The antibody Fv covered a surface of the SecDF P1 head subdomain domain-containing protein from Rhodoplanes made up of several strands and an adjoining helix, with both hydrophobic and charged side chains. All structures were computed, and every statement about binding is a prediction from the modeled interface rather than a measurement.

Target sequence, possibly one domain of the protein: MRLVVLLAAGTSAAVAEPIWLEVSQAIYGTDQRSGQAVVNFILTTAGREVFARFTAENVGRRIDIRVDGRTMLRPVVREAVNGGVGQIPVATVDEGRVLARRLGAEGARLEVEAAE

Starting Fv: VH: QVQLVQSGAEVKKPGSSVKVSCKASGGSIRTLLISWVRQAPGQGLEWMGWIISVLRKTNYAQKFQGRVIITADESSNTAYMELNSLKSEDTAVYYCAKLYDEFIVRRKPNDNDNFDIWGQGTMVTVSS VL: DIVLTQTPLSLPVSLGDQASISCRSSQSLQDDFLKNNLHWYLQKPGQSPKLLIYKASNRASGVPDRFSGSGSGTDFTLKISRVEAEDLGVYFCSQVSGSGTYTFGAGTKLELK

The predicted pose of the binder on its target:
Amino acid sequence: MRLVVLLAAGTSAAVAEPIWLEVSQAIYGTDQRSGQAVVNFILTTAGREVFARFTAENVGRRIDIRVDGRTMLRPVVREAVNGGVGQIPVATVDEGRVLARRLGAEGARLEVEAAE
Amino acid sequence: QVQLVQSGAEVKKPGSSVKVSCKASGGSIRTLLISWVRQAPGQGLEWMGWIISVLRKTNYAQKFQGRVIITADESSNTAYMELNSLKSEDTAVYYCAKLYDEFIVRRKPNDNDNFDIWGQGTMVTVSS
Amino acid sequence: DIVLTQTPLSLPVSLGDQASISCRSSQSLQDDFLKNNLHWYLQKPGQSPKLLIYKASNRASGVPDRFSGSGSGTDFTLKISRVEAEDLGVYFCSQVSGSGTYTFGAGTKLELK
């Protein structure tokens, strides 16, 4: 029925281009203090600069952090991130290994976008 | 191409502290995982802990938790290991090293083939 | 902590001998990709240690093919097919856990008879 399609098409979509962050390194393991399995990513100089600008523009807003188009987390930006690093919690160390190897692989896409 | 150069030998009294430096050249310490490993005379290797300064993250061996402090200064490209409350059993050669691991994954595949880098060692003697 | 037990602690040889060094782990070192995370270092007299074998069987860069590593799970072996004078020193097995903690075996001293 055209009515269902028209209601879905009636939503205005903001056209936002996700921002790709160039990764230099990824480190998986457990955080010694919390025991949480994590992946720490370290950006290149270019990625660091892009992420610093993005986070400064989005303080107080929720953002999407995606790997290969899949949302990994939706944090609220508390302050600008100038260090070029971030952390993605994972369920297990083995999942952290897979993610870190993906982030280190050619063609991997670490992306950020404002979520509203 | 990265080299690690350590500070000179030290003689210390029981109960005091020692701080050994480890300066990197040929590359930045910022993204290196720097371990400290000691070797008592005629004994084996004993891992003490590591630091990766860009993450401001340390990890300590349980045996040394509370006695060892590992730090880094990115501006001088130098890592430090401080060992407190020294005893005669702490007499050893202290190495800084990037040890083999695969939990650090680098974007460029050849960077994952960097195996290990060791400093020359620093003899610390604890005697009265 | 994972304990690595090396045998023998001292291995006297003549040049040209085959040598065999064992390392046993208190826990399996095999990961979900069936790779064995056991490594070997050689410390020559008066030198810092240096990586020799990684992931049980892979030679580090510049390591001669007379060195070979084998084993899986908890039992690992380093073999030298024909000992040369430059091979003398102390051999250590090593591992790093998923929590980022390292351990070393006690070492095996390869020395002339």

Residues are numbered sequentially along each chain, not by an antibody numbering scheme. The starting Fv served as the initial lead.

## Mutant 1: VH 54

VH V54->I lengthened a CDR-H2 side chain that rested against target I42. Predicted affinity turned out about the same. The isoleucine reached target V85 as well, but VH R30 lost its hydrogen bond to the backbone of target G83, possibly offsetting the added contact. The mutation was not retained.

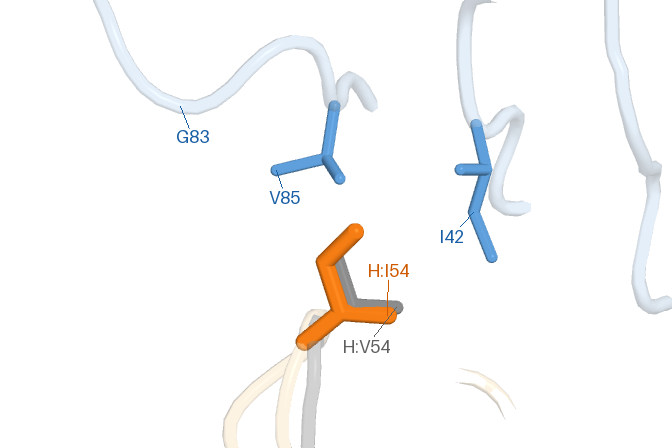
VH V54->I with target I42, G83 and V85; close-ups show the old side chain in gray, the new in orange and target residues in blue. The close-ups each come from a single predicted structure, whose polar contacts are dashed; some don't hold up in repeat predictions, and the text doesn't count them.

## Mutant 2: VH 54

VH V54->P replaced the same valine beside target I42. Predicted binding improved, and the mutant became the current lead. Proline kept the I42 contact, while hydrogen bonds from VH R30 to target G83 and VH R106 to target Q25 disappeared. The contacts did not explain the gain, although the ring may have stiffened CDR-H2 in a useful shape.

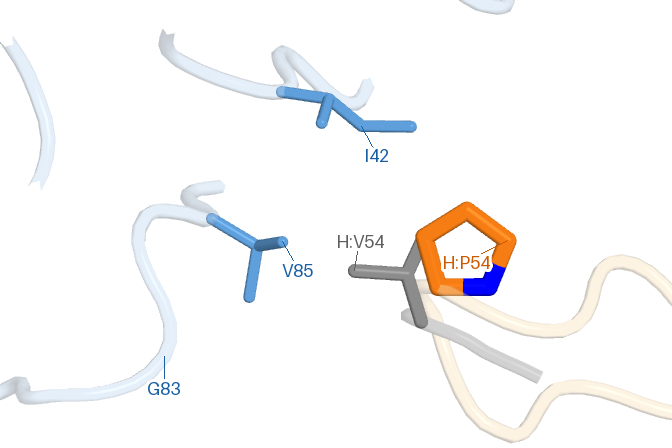
VH V54->P with target I42, G83 and V85.

## Mutant 3: VH 55 and VL 33

VH L55->V shortened a residue touching target N40, I42 and V85, and VL F33->P removed a CDR-L1 aromatic ring lying against target D94, R97 and V98. The pair was predicted to be roughly binding-neutral and was not kept. Valine preserved the leucine's contacts, whereas proline touched target V93 instead. VL L34 gained contact with target Y28, perhaps compensating for losses that included the salt bridge from VL D31 to target R97.

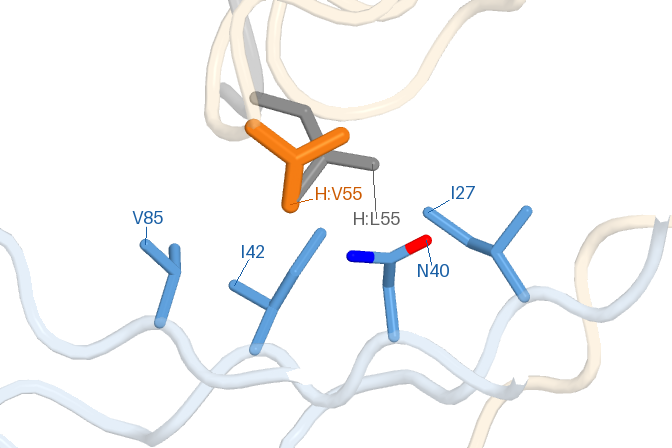
VH L55->V with target I27, N40, I42 and V85.

## Mutant 4: VH 55, 103 and 106

VH L55->Y enlarged the residue over target N40, I42 and V85. In CDR-H3, VH F103->E replaced a residue that contacted target Y28 and paired with its backbone, and VH R106->D reversed a charge beside target Q25. The mutant was a far weaker predicted binder and was discarded. Its placement was too uncertain for contacts to be assigned. Crowding at 55 or the new negative charges could have been responsible.

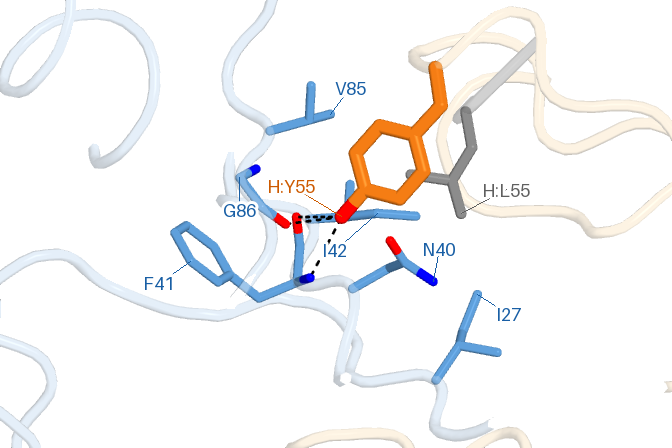
VH L55->Y with target I27, N40, F41, I42, V85 and G86.

## Mutant 5: VH 31

VH T31->G removed a CDR-H1 side chain that only grazed target Q25. Predicted affinity turned out much higher, making this the current lead. The glycine backbone hydrogen-bonded to Q25, VH R30 regained target G83, and VH I52 and I104 met target I42 and Q25, respectively. Removing the branched threonine probably let the loop settle closer, outweighing losses such as the salt bridge from VH E102 to target R101.

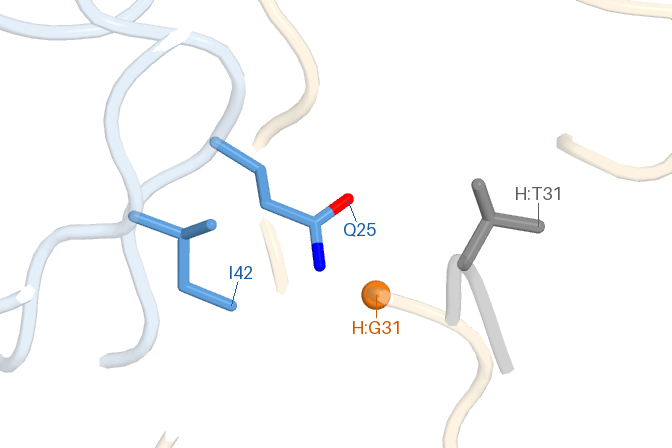
VH T31->G with target Q25 and I42.

## Mutant 6: VH 103 and 107, VL 31

VH F103->Y added a hydroxyl to the ring against target I27 and Y28. VH R107->K changed a residue that paired with the backbone of target S24 and touched S24 and G104, while VL D31->G removed an aspartate at the fringe of target R97 and R101. Predicted binding deteriorated sharply, so the current lead stood. Both backbone pairings survived, but tyrosine lost I27, lysine lost the close packing, and glycine made no lasting contact. Poorer packing or less acidity near the arginines may have contributed; no mutation was isolated.

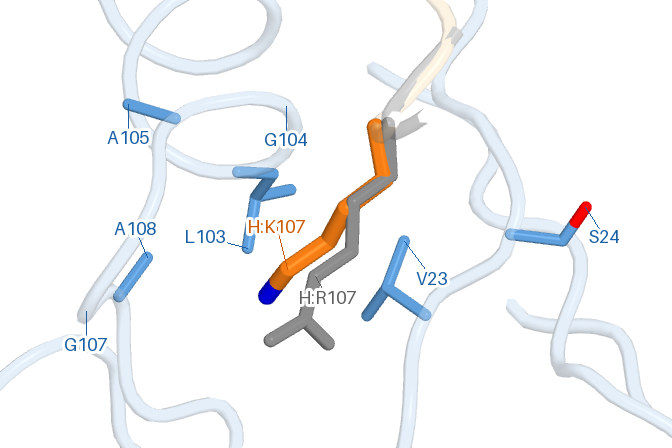
VH R107->K with target V23, S24, L103, G104, A105, G107 and A108.

## Mutant 7: VH 54

VH P54->I replaced the proline against target I42. This greatly hindered predicted binding and was rejected. Isoleucine still touched I42, but the recently gained contacts of VH R30, I52 and I104 were lost. With glycine at VH 31, proline apparently helped position the neighboring residues.

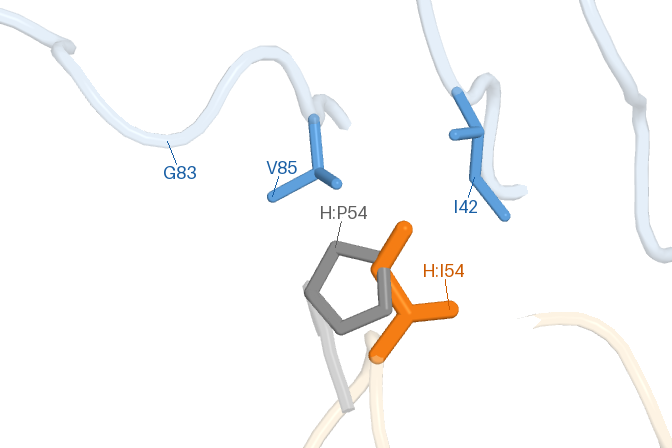
VH P54->I with target I42, G83 and V85.

## Mutant 8: VH 107

VH R107->P altered the residue that paired with the target S24 backbone and lay against S24 and G104. The mutant was a much weaker predicted binder than the current lead and was dropped. Proline still touched both residues, but the backbone hydrogen bond was gone. Proline has no amide hydrogen to donate, which probably broke this end of the pairing between CDR-H3 and the target strand.

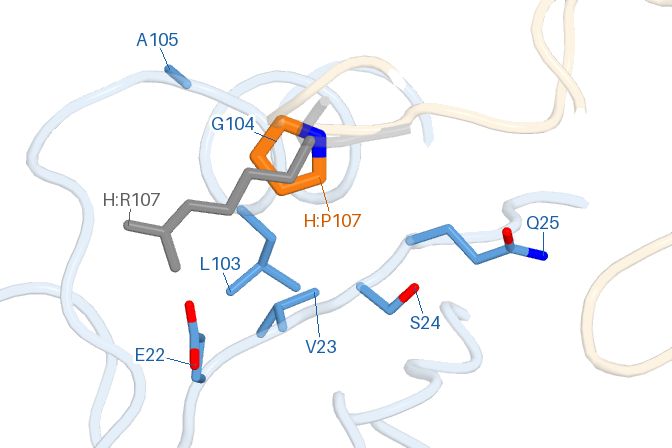
VH R107->P with target E22, V23, S24, Q25, L103, G104 and A105.

## Mutant 9: VH 54 and 107

VH P54->V restored the original residue beside target I42, and VH R107->P again replaced the backbone partner of target S24. Predicted affinity turned out far lower, and neither mutation was kept. Valine touched I42, but the S24 pairing vanished, as did contacts from VH I52 to target I42 and VH F103 to target I27. Since the proline at 107 had been unfavorable alone, the valine's share was unclear.

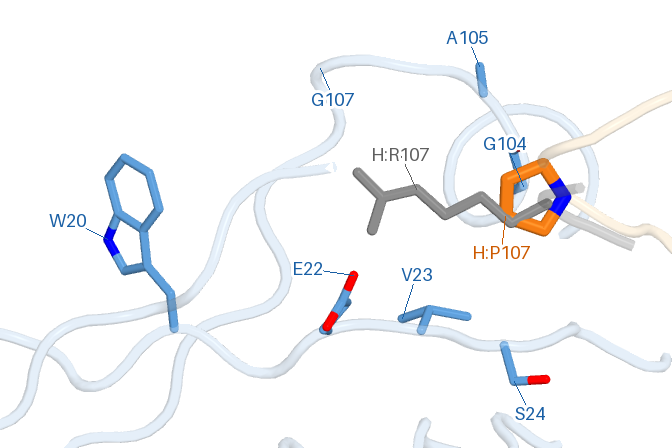
VH R107->P with target W20, E22, V23, S24, G104, A105 and G107.

## Mutant 10: VH 107 and VL 35

VH R107->K kept a positive charge at the position contacting target S24 and G104. VL K35->D reversed the charge of a CDR-L1 residue with no persistent target contact. Predicted binding improved, and the pair entered the current lead. Lysine retained the S24 backbone bond and the G104 contact, while aspartate formed a salt bridge with target R101. Charge complementarity was a plausible cause, although neither mutation was tested alone.

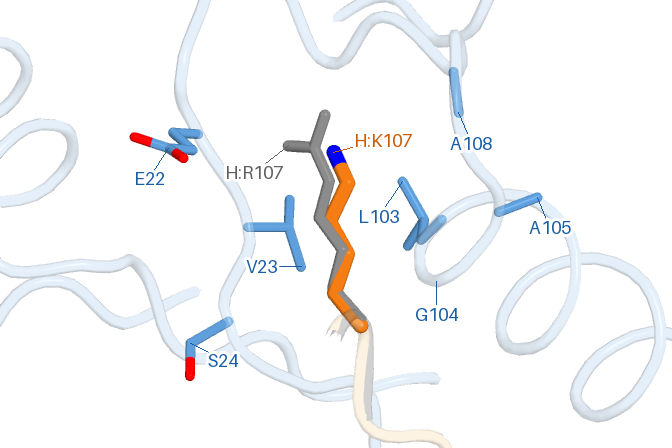
VH R107->K with target E22, V23, S24, L103, G104, A105 and A108.

## Mutant 11: VH 31 and 108

VH G31->T replaced the glycine whose backbone bonded to target Q25, and VH K108->H changed a CDR-H3 residue without stable target contact. Together they strongly hindered predicted binding and were set aside. Threonine only brushed Q25, histidine stayed unengaged, and VH K57 lost a salt bridge to target D31. The result agreed with the earlier preference for glycine over threonine, though histidine may also have contributed.

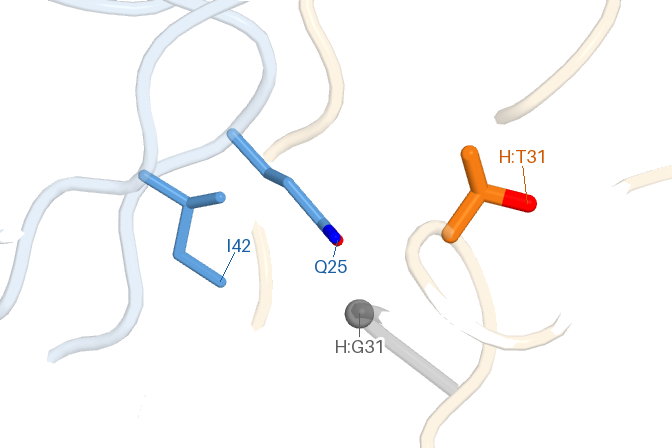
VH G31->T with target Q25 and I42.

## Mutant 12: VH 31 and 115, VL 98

VH G31->T again replaced the partner of target Q25, and VH F115->S changed a residue with no sustained target contact. VL G98->D added a side chain where CDR-L3 paired with the backbone of target T30. The mutant was a weaker predicted binder, leaving the current lead unchanged. Aspartate kept the T30 bond and reached target V93, while serine made no steady contact. Threonine again lost the Q25 bond, a possible cause of the decline, although the VH R30 backbone picked up Q25.

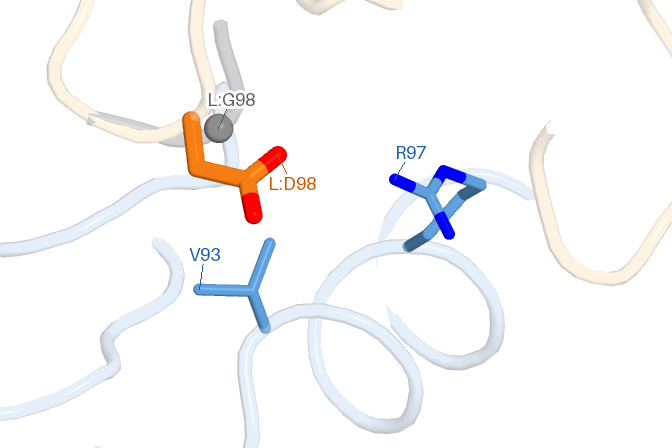
VL G98->D with target V93 and R97.

## Mutant 13: VH 31 and 54, VL 98

VH G31->K placed a long side chain on the residue bonded to target Q25. It came with VH P54->I, beside target I42, and VL G98->D, at the backbone partner of target T30. Predicted affinity turned out higher, and all three passed into the current lead.

Lysine kept the Q25 backbone bond, hydrogen-bonded to target S24 and lay against I42. Isoleucine contacted I42 and target V85, and aspartate added target V93 while holding T30. Unlike threonine, lysine is unbranched near the backbone, which may have allowed a close approach with extra reach. Isoleucine had been unfavorable alongside glycine at 31, so its effect appeared to depend on context, and no single mutation could be credited.

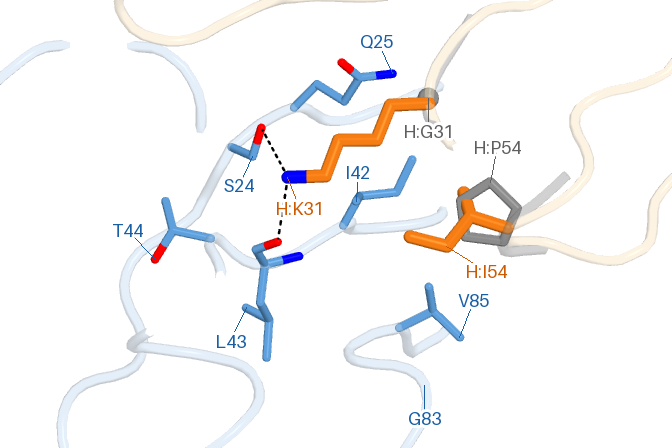
VH G31->K and P54->I with target S24, Q25, I42, L43, T44, G83 and V85.

## Mutant 14: VL 98

VL D98->Y replaced the aspartate that paired with target T30 and touched target V93. Predicted binding deteriorated greatly, so aspartate stayed. Tyrosine kept both interactions and also contacted and hydrogen-bonded to target R97, so the contacts did not account for the decline. The bulky ring may have fitted poorly, or negative charge near R97 may have been more useful.

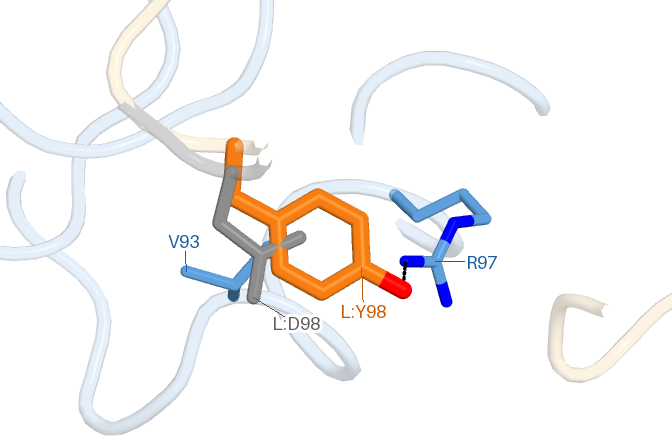
VL D98->Y with target V93 and R97.

## Mutant 15: VH 105

VH V105->W enlarged a CDR-H3 residue that paired with the backbone of target A26 and sat against target A100 and R101. This severely hindered predicted binding and was not adopted. Tryptophan kept those contacts and added target Y28, but VH E102 lost its bond to Y28, and the salt bridge with target R97 shifted from VL D31 to VL D98. The indole was probably too large for the space between strand and helix.

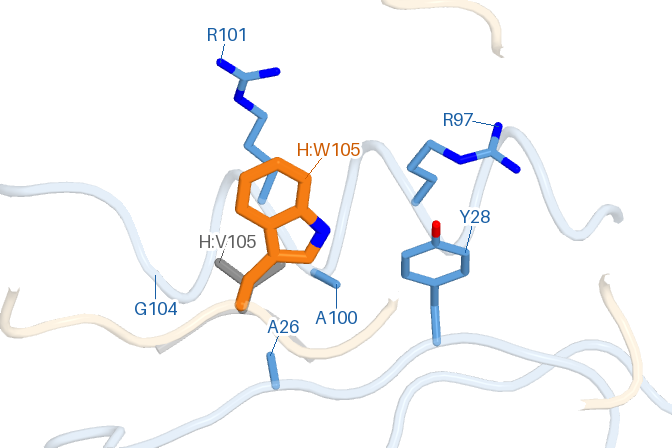
VH V105->W with target A26, Y28, R97, A100, R101 and G104.

## Mutant 16: VH 102, 106 and 107

VH E102->G changed a residue whose backbone bonded to target Y28, VH R106->N shortened one lying along target Q25, and VH K107->P replaced the partner of target S24 and G104. The mutant was a far weaker predicted binder and was discarded. Glycine lost steady contact, asparagine and proline only skimmed the surface, and VH Y60 lost its bond to target Q32. The broken S24 pairing matched the other mutants with proline at 107, though all three mutations may have loosened CDR-H3.

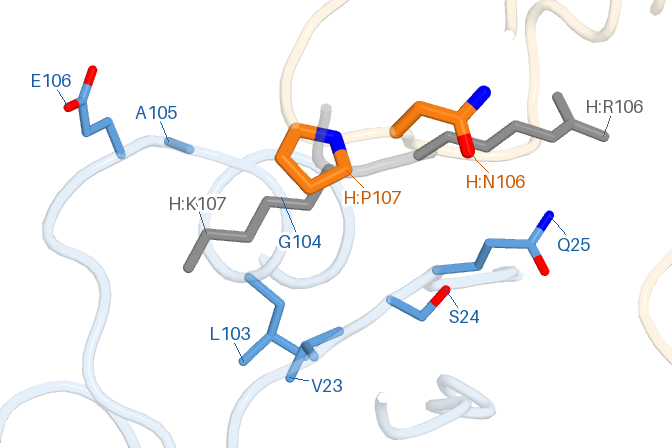
VH K107->P and R106->N with target V23, S24, Q25, L103, G104, A105 and E106.

## Final design and target preferences

Mutant 13 was the best design overall, with a confidently modeled interface and far stronger predicted binding than the starting Fv. Relative to the start, it carried VH T31->K, V54->I and R107->K, and VL K35->D and G98->D.

Final Fv: VH: QVQLVQSGAEVKKPGSSVKVSCKASGGSIRKLLISWVRQAPGQGLEWMGWIISILRKTNYAQKFQGRVIITADESSNTAYMELNSLKSEDTAVYYCAKLYDEFIVRKKPNDNDNFDIWGQGTMVTVSS VL: DIVLTQTPLSLPVSLGDQASISCRSSQSLQDDFLDNNLHWYLQKPGQSPKLLIYKASNRASGVPDRFSGSGSGTDFTLKISRVEAEDLGVYFCSQVSDSGTYTFGAGTKLELK

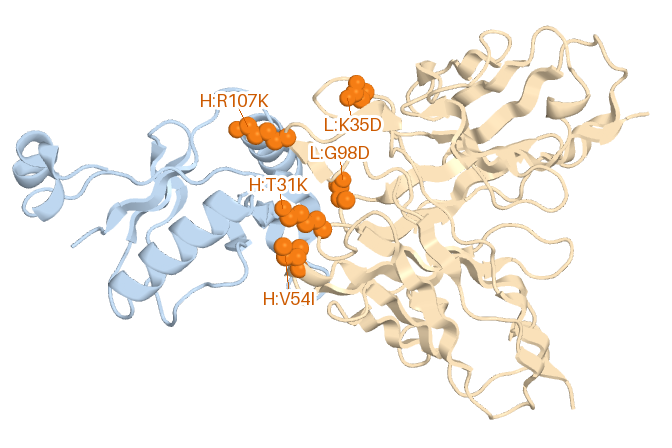
The final complex, with the target in pale blue, the binder in pale orange and side chains that differ from the start as orange spheres.

The predictions favored an interface built on backbone pairing: VH 103, 105 and 107 with target Y28, A26 and S24, and VL 98 with target T30. Phenylalanine and isoleucine at VH 103 and 104 covered target I27, compact valine suited VH 105, and both arginine and lysine could hold the pairing at VH 107.

At target I42 and V85, the favored designs had aliphatic residues at VH 54 and 55, with proline at 54 accompanying glycine at VH 31 and isoleucine accompanying lysine. Either residue at 31 allowed a backbone bond to target Q25. Facing the helix, the best model placed aspartates at VL 31, 32 and 35 against target R97 and R101, while VH K57 met target D31.

The predictions argued against proline at VH 107, threonine at VH 31, tryptophan at VH 105 and tyrosine at VL 98. The two aromatic substitutions added contacts yet lowered predicted affinity, suggesting that fit mattered more than bulk on this surface.